The target is a blue (type 1) copper domain-containing protein from Alphaproteobacteria.

Target sequence: MFLDRRTVTAMLVGLGFSGRAAWAQGKTVDVSMAQSPKMRFVPETVTVKAGDTVKWTNPHNISHTVTFDPSKAATAANAALPAGVEPFDSGAVEEEGTFSHTFTVKGTYKYVCAYHEAMGMVGTVIVT

Starting nanobody binder, numbered sequentially: QVQLVESGGGLVQPGGSLRLSCVDSRSIRNIVQMNWYRQAPGKERELVAALKSSGSTNYADSVKGRFTISRDNAKNTVYLQMRDLKPEDTAVYYCNLPPREPRGGVPWGQGTQVTVSS

Backbone model:
């Protein structure tokens, strides 16, 4: 029995966006989870408009997370969220896995790979 | 409250071998990935080898064919077998065993020094 997920569980937050027609203009911005020369999010900082989606892809055989949750970070400020935003987390994103999130609240969102924060694997999403 | 203990480092001549050990009292079955990293003086910490619970491995290009990562579940131990050691392998070696749901980050141990000198 496999209780271990082989694919990243897509966050179903916002699938209740039955108003996808209302968000038909949102763009998807891609971020890659690089392994070499060092583990990092590429680009490390992205700027999006409210209603846009960011899609993280892990092309490598090393597990990562996309963690917008200060309680899971070694340094809470590395995963700091705008006021009123609930924490969220991709869980393990395996090779060829993806995680997508649609950002609706303006502000600066910081996040980490919870496994590799100490190696500097941190990122920022600026929502305007 | 770090329970990781690295050991097995030492001084060795080029071409020599060492086996590093990483012991953790937690069950390694809930570990997403078993990792060895190293940090040479003046350099950033880098991934050396990774072993997923599935058995898949990943190695840095600089160590492929020379290093082997393995585990012994009965002993809750992860190993790094290093062969054909070179001066550029000189570093402090760290293991890191992230669980699927870390809280407060994944801490580092003290590491074990490997020195390769002629």
């Amino acid at each position: 029995m496999f209780l271990d997920r082989r694919t990243v569980t897509a966050m179903l937050v916002g699938l209740g966006f039955s108003g996808r027609a209302a968000w038909a203009q949102g763009k998807t911005v891609d971020v890659s989870m690089a392994q070499s020369p060092k583990m990092r999010f590429v680009p490390e900082t992205v700027t999006v408009k409210a209603g846009d989606t960011v899609k993280w892809t892990n092309p490598h055989n090393i597990s990562h997370t996309v963690t917008f949750d200060p309680s899971k970070a070694a340094t809470a400020a590395n995963a700091a969220l705008p006021a009123g935003v609930e924490p969220f987390d991709s869980g393990a994103v395996e090779e060829e896995g993806t995680f997508s999130h649609t950002f609706t609240v303006k502000g600066t969102y910081k996040y980490v790979c919870a496994y590799h924060e100490a190696m500097g694997m941190v990122g920022t999403v600026i929502v305007t | 409250q770090v329970q990781l203990v690295e050991s097995g480092g030492g001084l060795v001549q080029p071409g020599g071998s060492l086996r590093l050990s990483c012991v953790d009292s937690r069950s390694i079955r809930n570990i997403v990935q078993m990792n060895w990293y190293r940090q040479a003086p003046g350099k950033e910490r880098e991934l050396v080898a990774a072993l997923k619970s599935s058995g898949s491995t990943n190695y840095a290009d600089s160590v492929k064919g020379r290093f082997t990562i393995s585990r012994d579940n009965a002993k809750n131990t992860v190993y790094l077998q290093m062969r054909d050691l070179k001066p550029e392998d000189t570093a402090v070696y760290y293991c890191n065993l992230p669980p699927r749901e870390p809280r407060g980050g994944v801490p580092w141990g003290q590491g074990t020094q490997v020195t390769v000198s002629s």

Every structure and binding outcome here is a computational prediction, not a measurement.

## Round 1

The binder's K52, in CDR2, hydrogen-bonds to target N61 and forms a salt bridge with target E94. What follows from K to L at position 52?

Result: The variant ranks far worse than the starting design, which remains the parent sequence. It has no reliable placement, possibly because leucine can supply neither polar interaction.

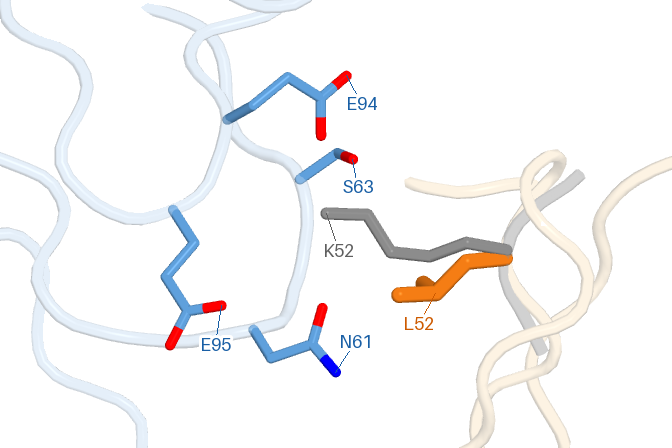
K to L at 52, overlaid on the parent's pose near target N61 and E94, with the old side chain gray, the new orange and target residues blue. Dashes in these pictures mark polar contacts in a single prediction; only those that persist from model to model count as bonds in the text.

## Round 2

The binder's Q33, in CDR1, touches target I62 and hydrogen-bonds to the target's S63 backbone. How does Q to E at position 33 fare together with K to L at position 52?

Result: The pair is predicted to diminish binding greatly and is dropped. The pose is again uncertain, so glutamate does not appear to offset the lost lysine.

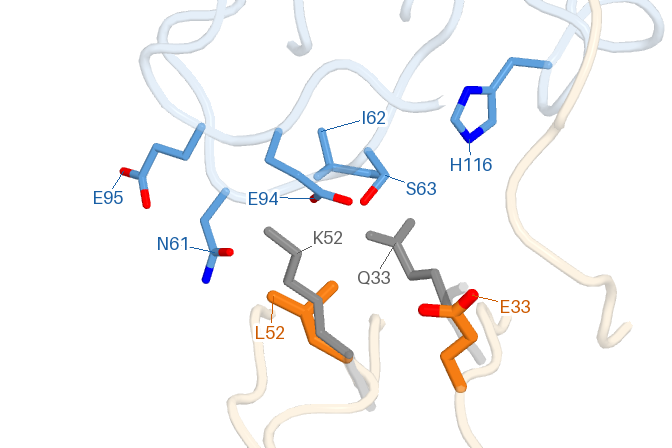
Q to E at 33 and K to L at 52, overlaid on the parent's pose near target N61, S63 and E94.

## Round 3

In CDR3, P102 rests against target Y115, and G104 shares a backbone hydrogen bond with target S71. What comes of P to Y at position 102 with G to P at position 104?

Result: The variant is far inferior by the score and lacks a dependable pose. Moving a proline may reshape the loop, but neither substitution can be singled out.

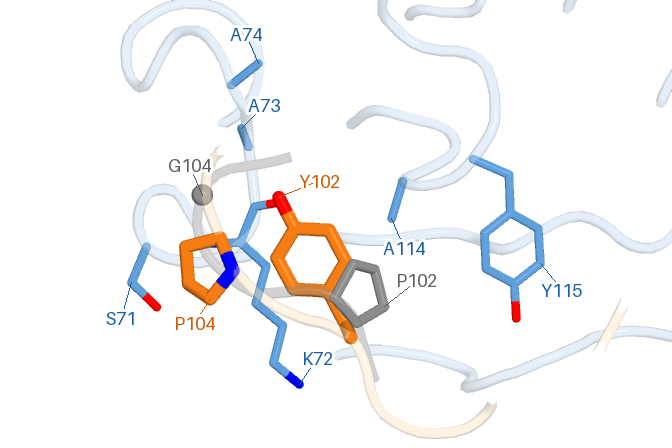
P to Y at 102 and G to P at 104, near target S71, K72 and Y115.

## Round 4

What about G to P at position 104 alone, at that backbone contact with target S71?

Result: It ranks worse, with no trustworthy pose, and the parent sequence stands. Proline restricts the backbone and lacks an amide hydrogen, which may not suit this loop's present arrangement.

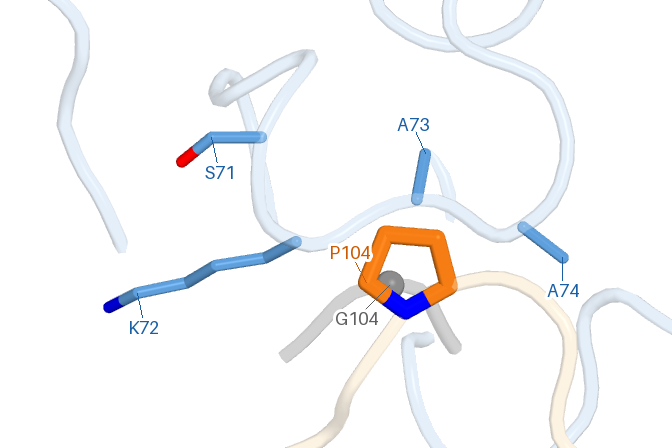
G to P at 104, near target S71 and K72.

## Round 5

The binder's N58, in CDR2, hydrogen-bonds to target Q35 and N61, while the backbone of its R100, in CDR3, bonds to target Y115. What do N to F at position 58 and R to D at position 100 do?

Result: Together they are expected to hurt badly and are discarded. No reliable pose emerges. Losing asparagine's polar group or reversing the charge at 100 could each be responsible.

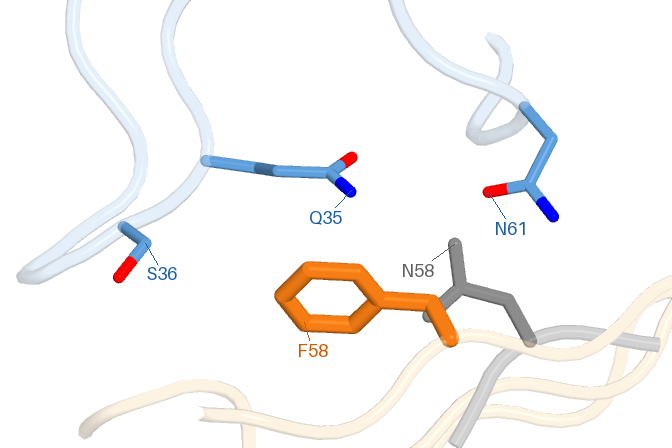
N to F at 58, near target Q35 and N61.

## Round 6

The binder's P98, in CDR3, lies against target Y115. What happens when P to L at position 98 joins Q to E at position 33 and K to L at position 52, which face target S63 and N61?

Result: The trio ranks better and becomes the parent sequence. Binder E33 adds a hydrogen bond to target S63, and L52 touches target N61 without the E94 salt bridge. L98 keeps contact with target Y115, now joined by binder P99 and V106, while G104 loses its bond to target S71. Only L98 separates this variant from round 2, and it may let CDR3 settle around the aromatic ring.

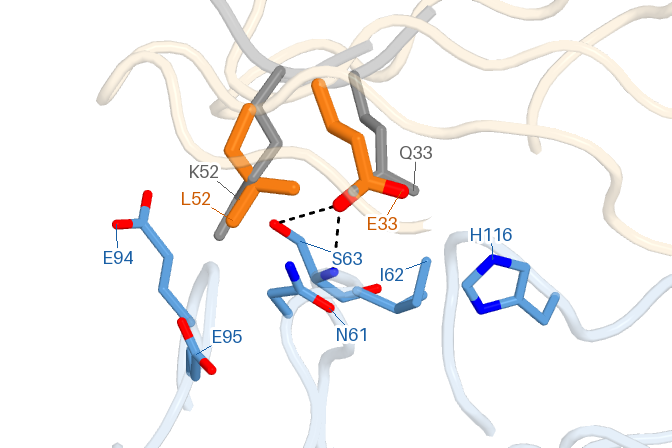
Q to E at 33 and K to L at 52, near target N61, S63 and E94.

## Round 7

The binder's G104 now shares a backbone hydrogen bond with target K72. What is the effect of G to P at position 104 here?

Result: It is predicted to boost binding and is carried forward. P104 nestles against target K72, and binder R100 gains a salt bridge to target E94 and a backbone bond to target A92, though some contacts with target Y115 and M119 disappear. Unlike in round 4, proline may be stiffening a loop that is already suitably shaped.

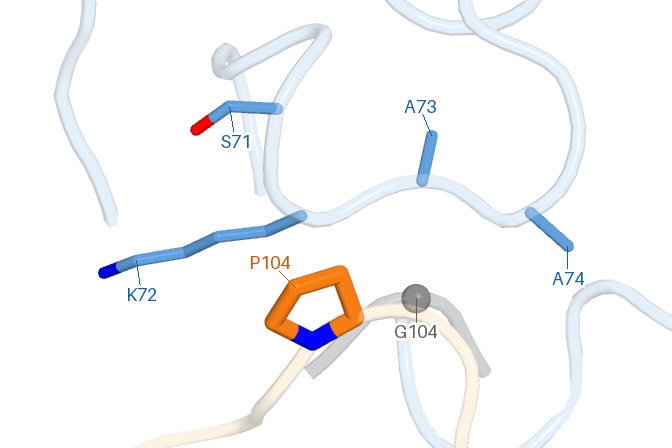
G to P at 104, near target K72 and A73.

## Round 8

The binder's P102 now contacts target T65, D89 and A114. How does P to Y at position 102 rank?

Result: Far worse, so it is not kept. Y102 touches target A114 and Y115 and hydrogen-bonds to the A114 backbone, but misses T65 and D89. Binder V32 and R100 lose their contacts with target A92, suggesting that this loop shifts to accommodate the ring.

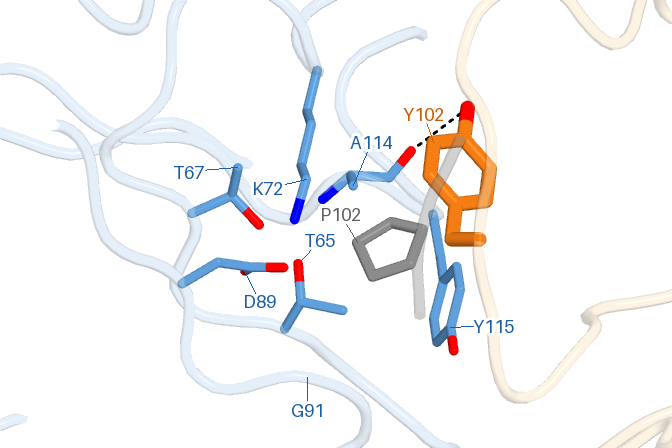
P to Y at 102, near target T65, D89, A114 and Y115.

## Round 9

Next to P102, the binder's R103 only grazes target K72. What if P to Y at position 102 comes with R to G at position 103?

Result: This pair is superior by the score and becomes the parent sequence. Y102 fits among target T65, K72, D89, G91, A114 and Y115, hydrogen-bonding to D89 and the G91 backbone. G103 itself makes little contact, yet it is the only difference from round 8, so its flexibility probably lets the tyrosine seat properly.

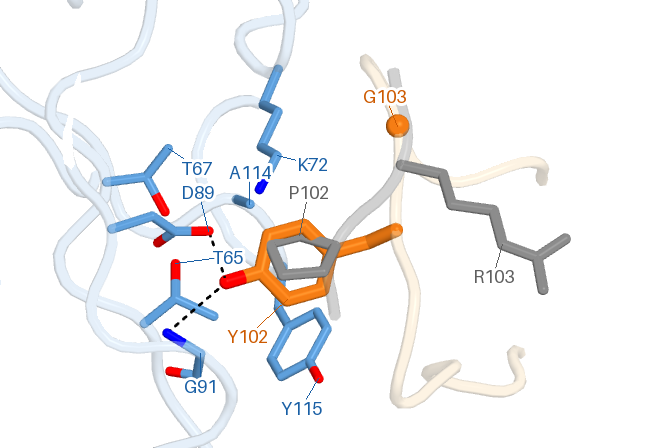
P to Y at 102 and R to G at 103, near target K72, D89 and G91.

## Round 10

The binder's Y102 hydrogen-bonds to target D89 and G91. What does Y to F at position 102 do?

Result: A large drop in binding is predicted, and tyrosine stays. F102 still touches target K72, A114 and Y115 but loses both hydrogen bonds, and binder P104 leaves K72. The hydroxyl appears to anchor the ring.

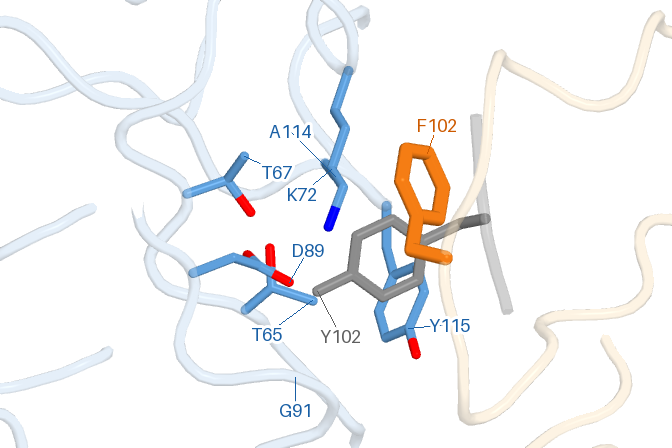
Y to F at 102, near target D89, G91 and Y115.

## Round 11

The backbone of binder T57, in CDR2, hydrogen-bonds to target N61, and L98 touches target Y115. How do T to Y at position 57 and L to Y at position 98 fare?

Result: They rank far worse and are set aside. Y98 keeps the Y115 contact and adds a hydrogen bond to target H116, but binder positions 56 and 57 lose their bonds to target N61. The added bulk may displace CDR2, though either tyrosine could be the cause.

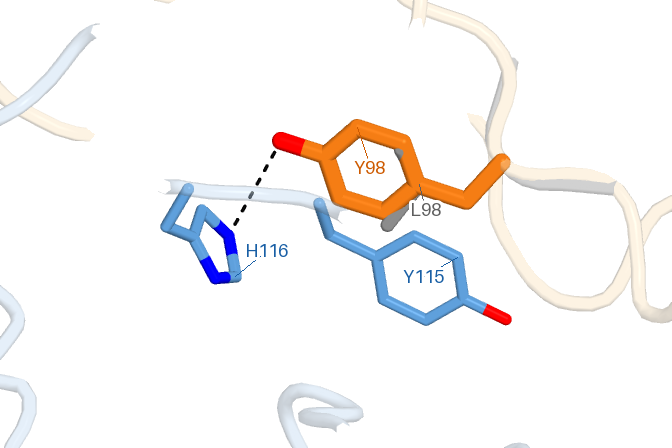
L to Y at 98, near target Y115 and H116.

## Round 12

The binder's E33 touches target I62 and hydrogen-bonds to target S63. What follows from E to Q at position 33?

Result: The reversal is expected to hurt, so glutamate remains. Q33 makes the same contacts, although binder N58 loses its bond to target Q35. A charged acceptor may hold S63 more firmly, but the contacts do not clearly explain the difference.

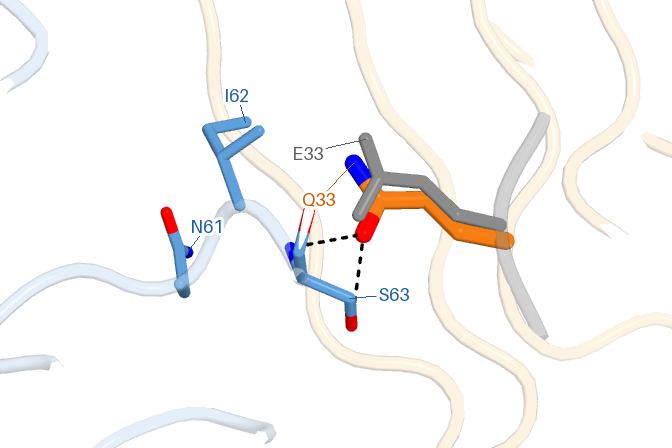
E to Q at 33, near target I62 and S63.

## Round 13

With the binder's L98 resting on target Y115, what comes of L to P at position 98?

Result: The variant is far inferior by the score, has no dependable pose and is dropped. As rounds 2 and 6 suggest, this CDR3 seems to need leucine's reach or its freer backbone.

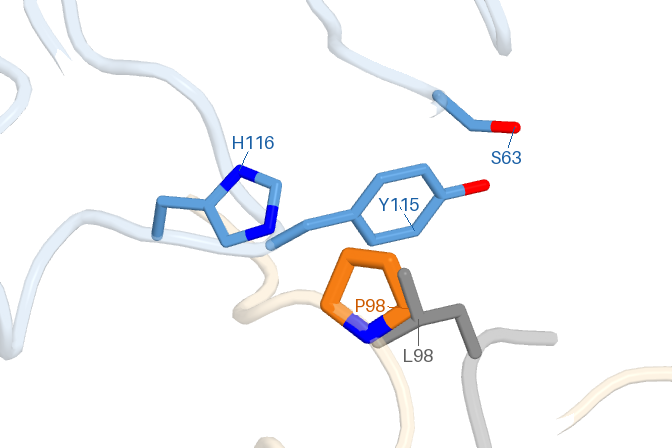
L to P at 98, overlaid on the parent's pose near target Y115 and H116.

## Round 14

The binder's N58 hydrogen-bonds to target Q35 and N61, and its Y102 to target D89 and G91. What is the effect of N to T at position 58 with Y to L at position 102?

Result: The pair ranks far worse and is not adopted. T58 merely touches target N61, and binder S56 and T57 lose their bonds to it. L102 contacts target T65, K72, A114 and Y115 without hydrogen bonding. Polar losses at both sites probably matter, though their shares are unknown.

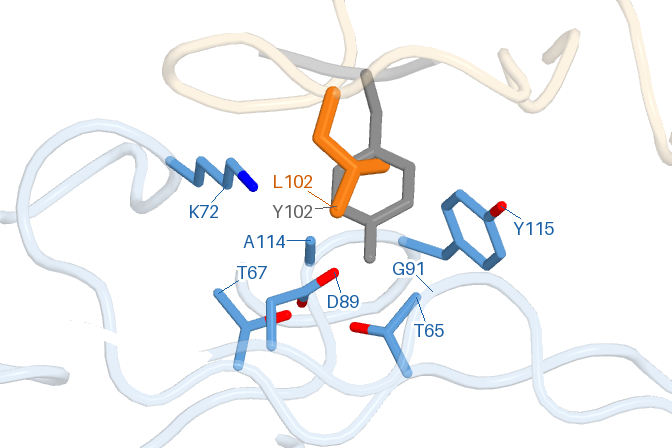
Y to L at 102, near target T65, D89 and G91.

## Round 15

The binder's L52 touches target N61, P104 rests on target K72, and G105 skims target K72 and A74. How do L to R at position 52, P to L at position 104 and G to L at position 105 fare?

Result: They are predicted to diminish binding sharply, leaving the parent sequence unchanged. The pose is uncertain. Leucines may disrupt the CDR3 turn, but the arginine's part cannot be separated.

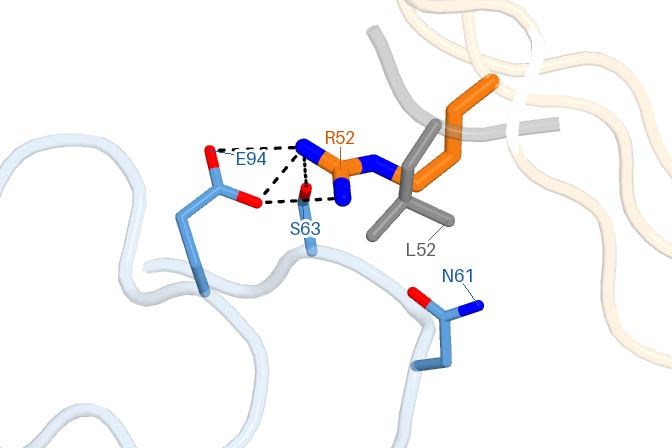
L to R at 52, near target N61 and E94.

## What the predictions favor

The best design comes from round 9. It carries E33, L52, L98, Y102, G103 and P104, has a confidently predicted interface and ranks far better than the start.

Final sequence: QVQLVESGGGLVQPGGSLRLSCVDSRSIRNIVEMNWYRQAPGKERELVAALLSSGSTNYADSVKGRFTISRDNAKNTVYLQMRDLKPEDTAVYYCNLLPREYGPGVPWGQGTQVTVSS

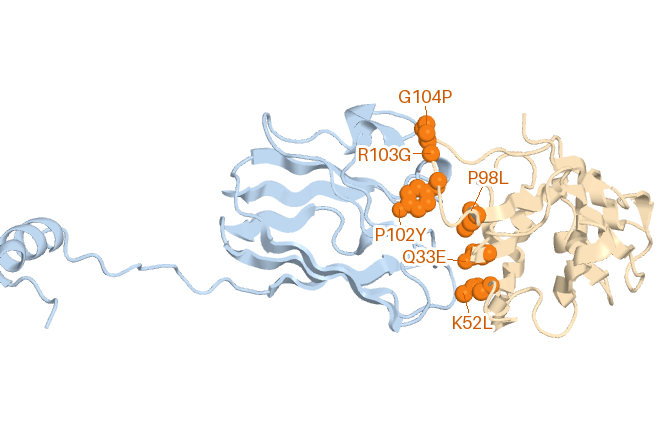
The final complex, with the target pale blue, the binder pale orange and side chains that differ from the start as orange spheres.

The predictions favor a CDR3 that surrounds target Y115, with leucine at binder position 98 and tyrosine at 102, whose hydroxyl can reach the target's D89 and G91 region. That tyrosine is favored with glycine at 103, and proline at 104 helps once the round 6 substitutions are present. Binder R100 pairs with target E94.

Elsewhere, the modelled interface prefers glutamate at 33 against target S63, and retains S56, T57 and N58 as polar partners for target N61. Leucine at 52 is accommodated alongside L98. The binder's framework residues Y37, L47 and W108 cover the hydrophobic target residues M39, I62 and M119.

The predictions argue against restoring proline at 98, removing the hydroxyl at 102, or placing Y102 beside R103. Combinations that disturb the bonds to target N61 or put leucines at 104 and 105 also fare poorly, though individual blame there is uncertain.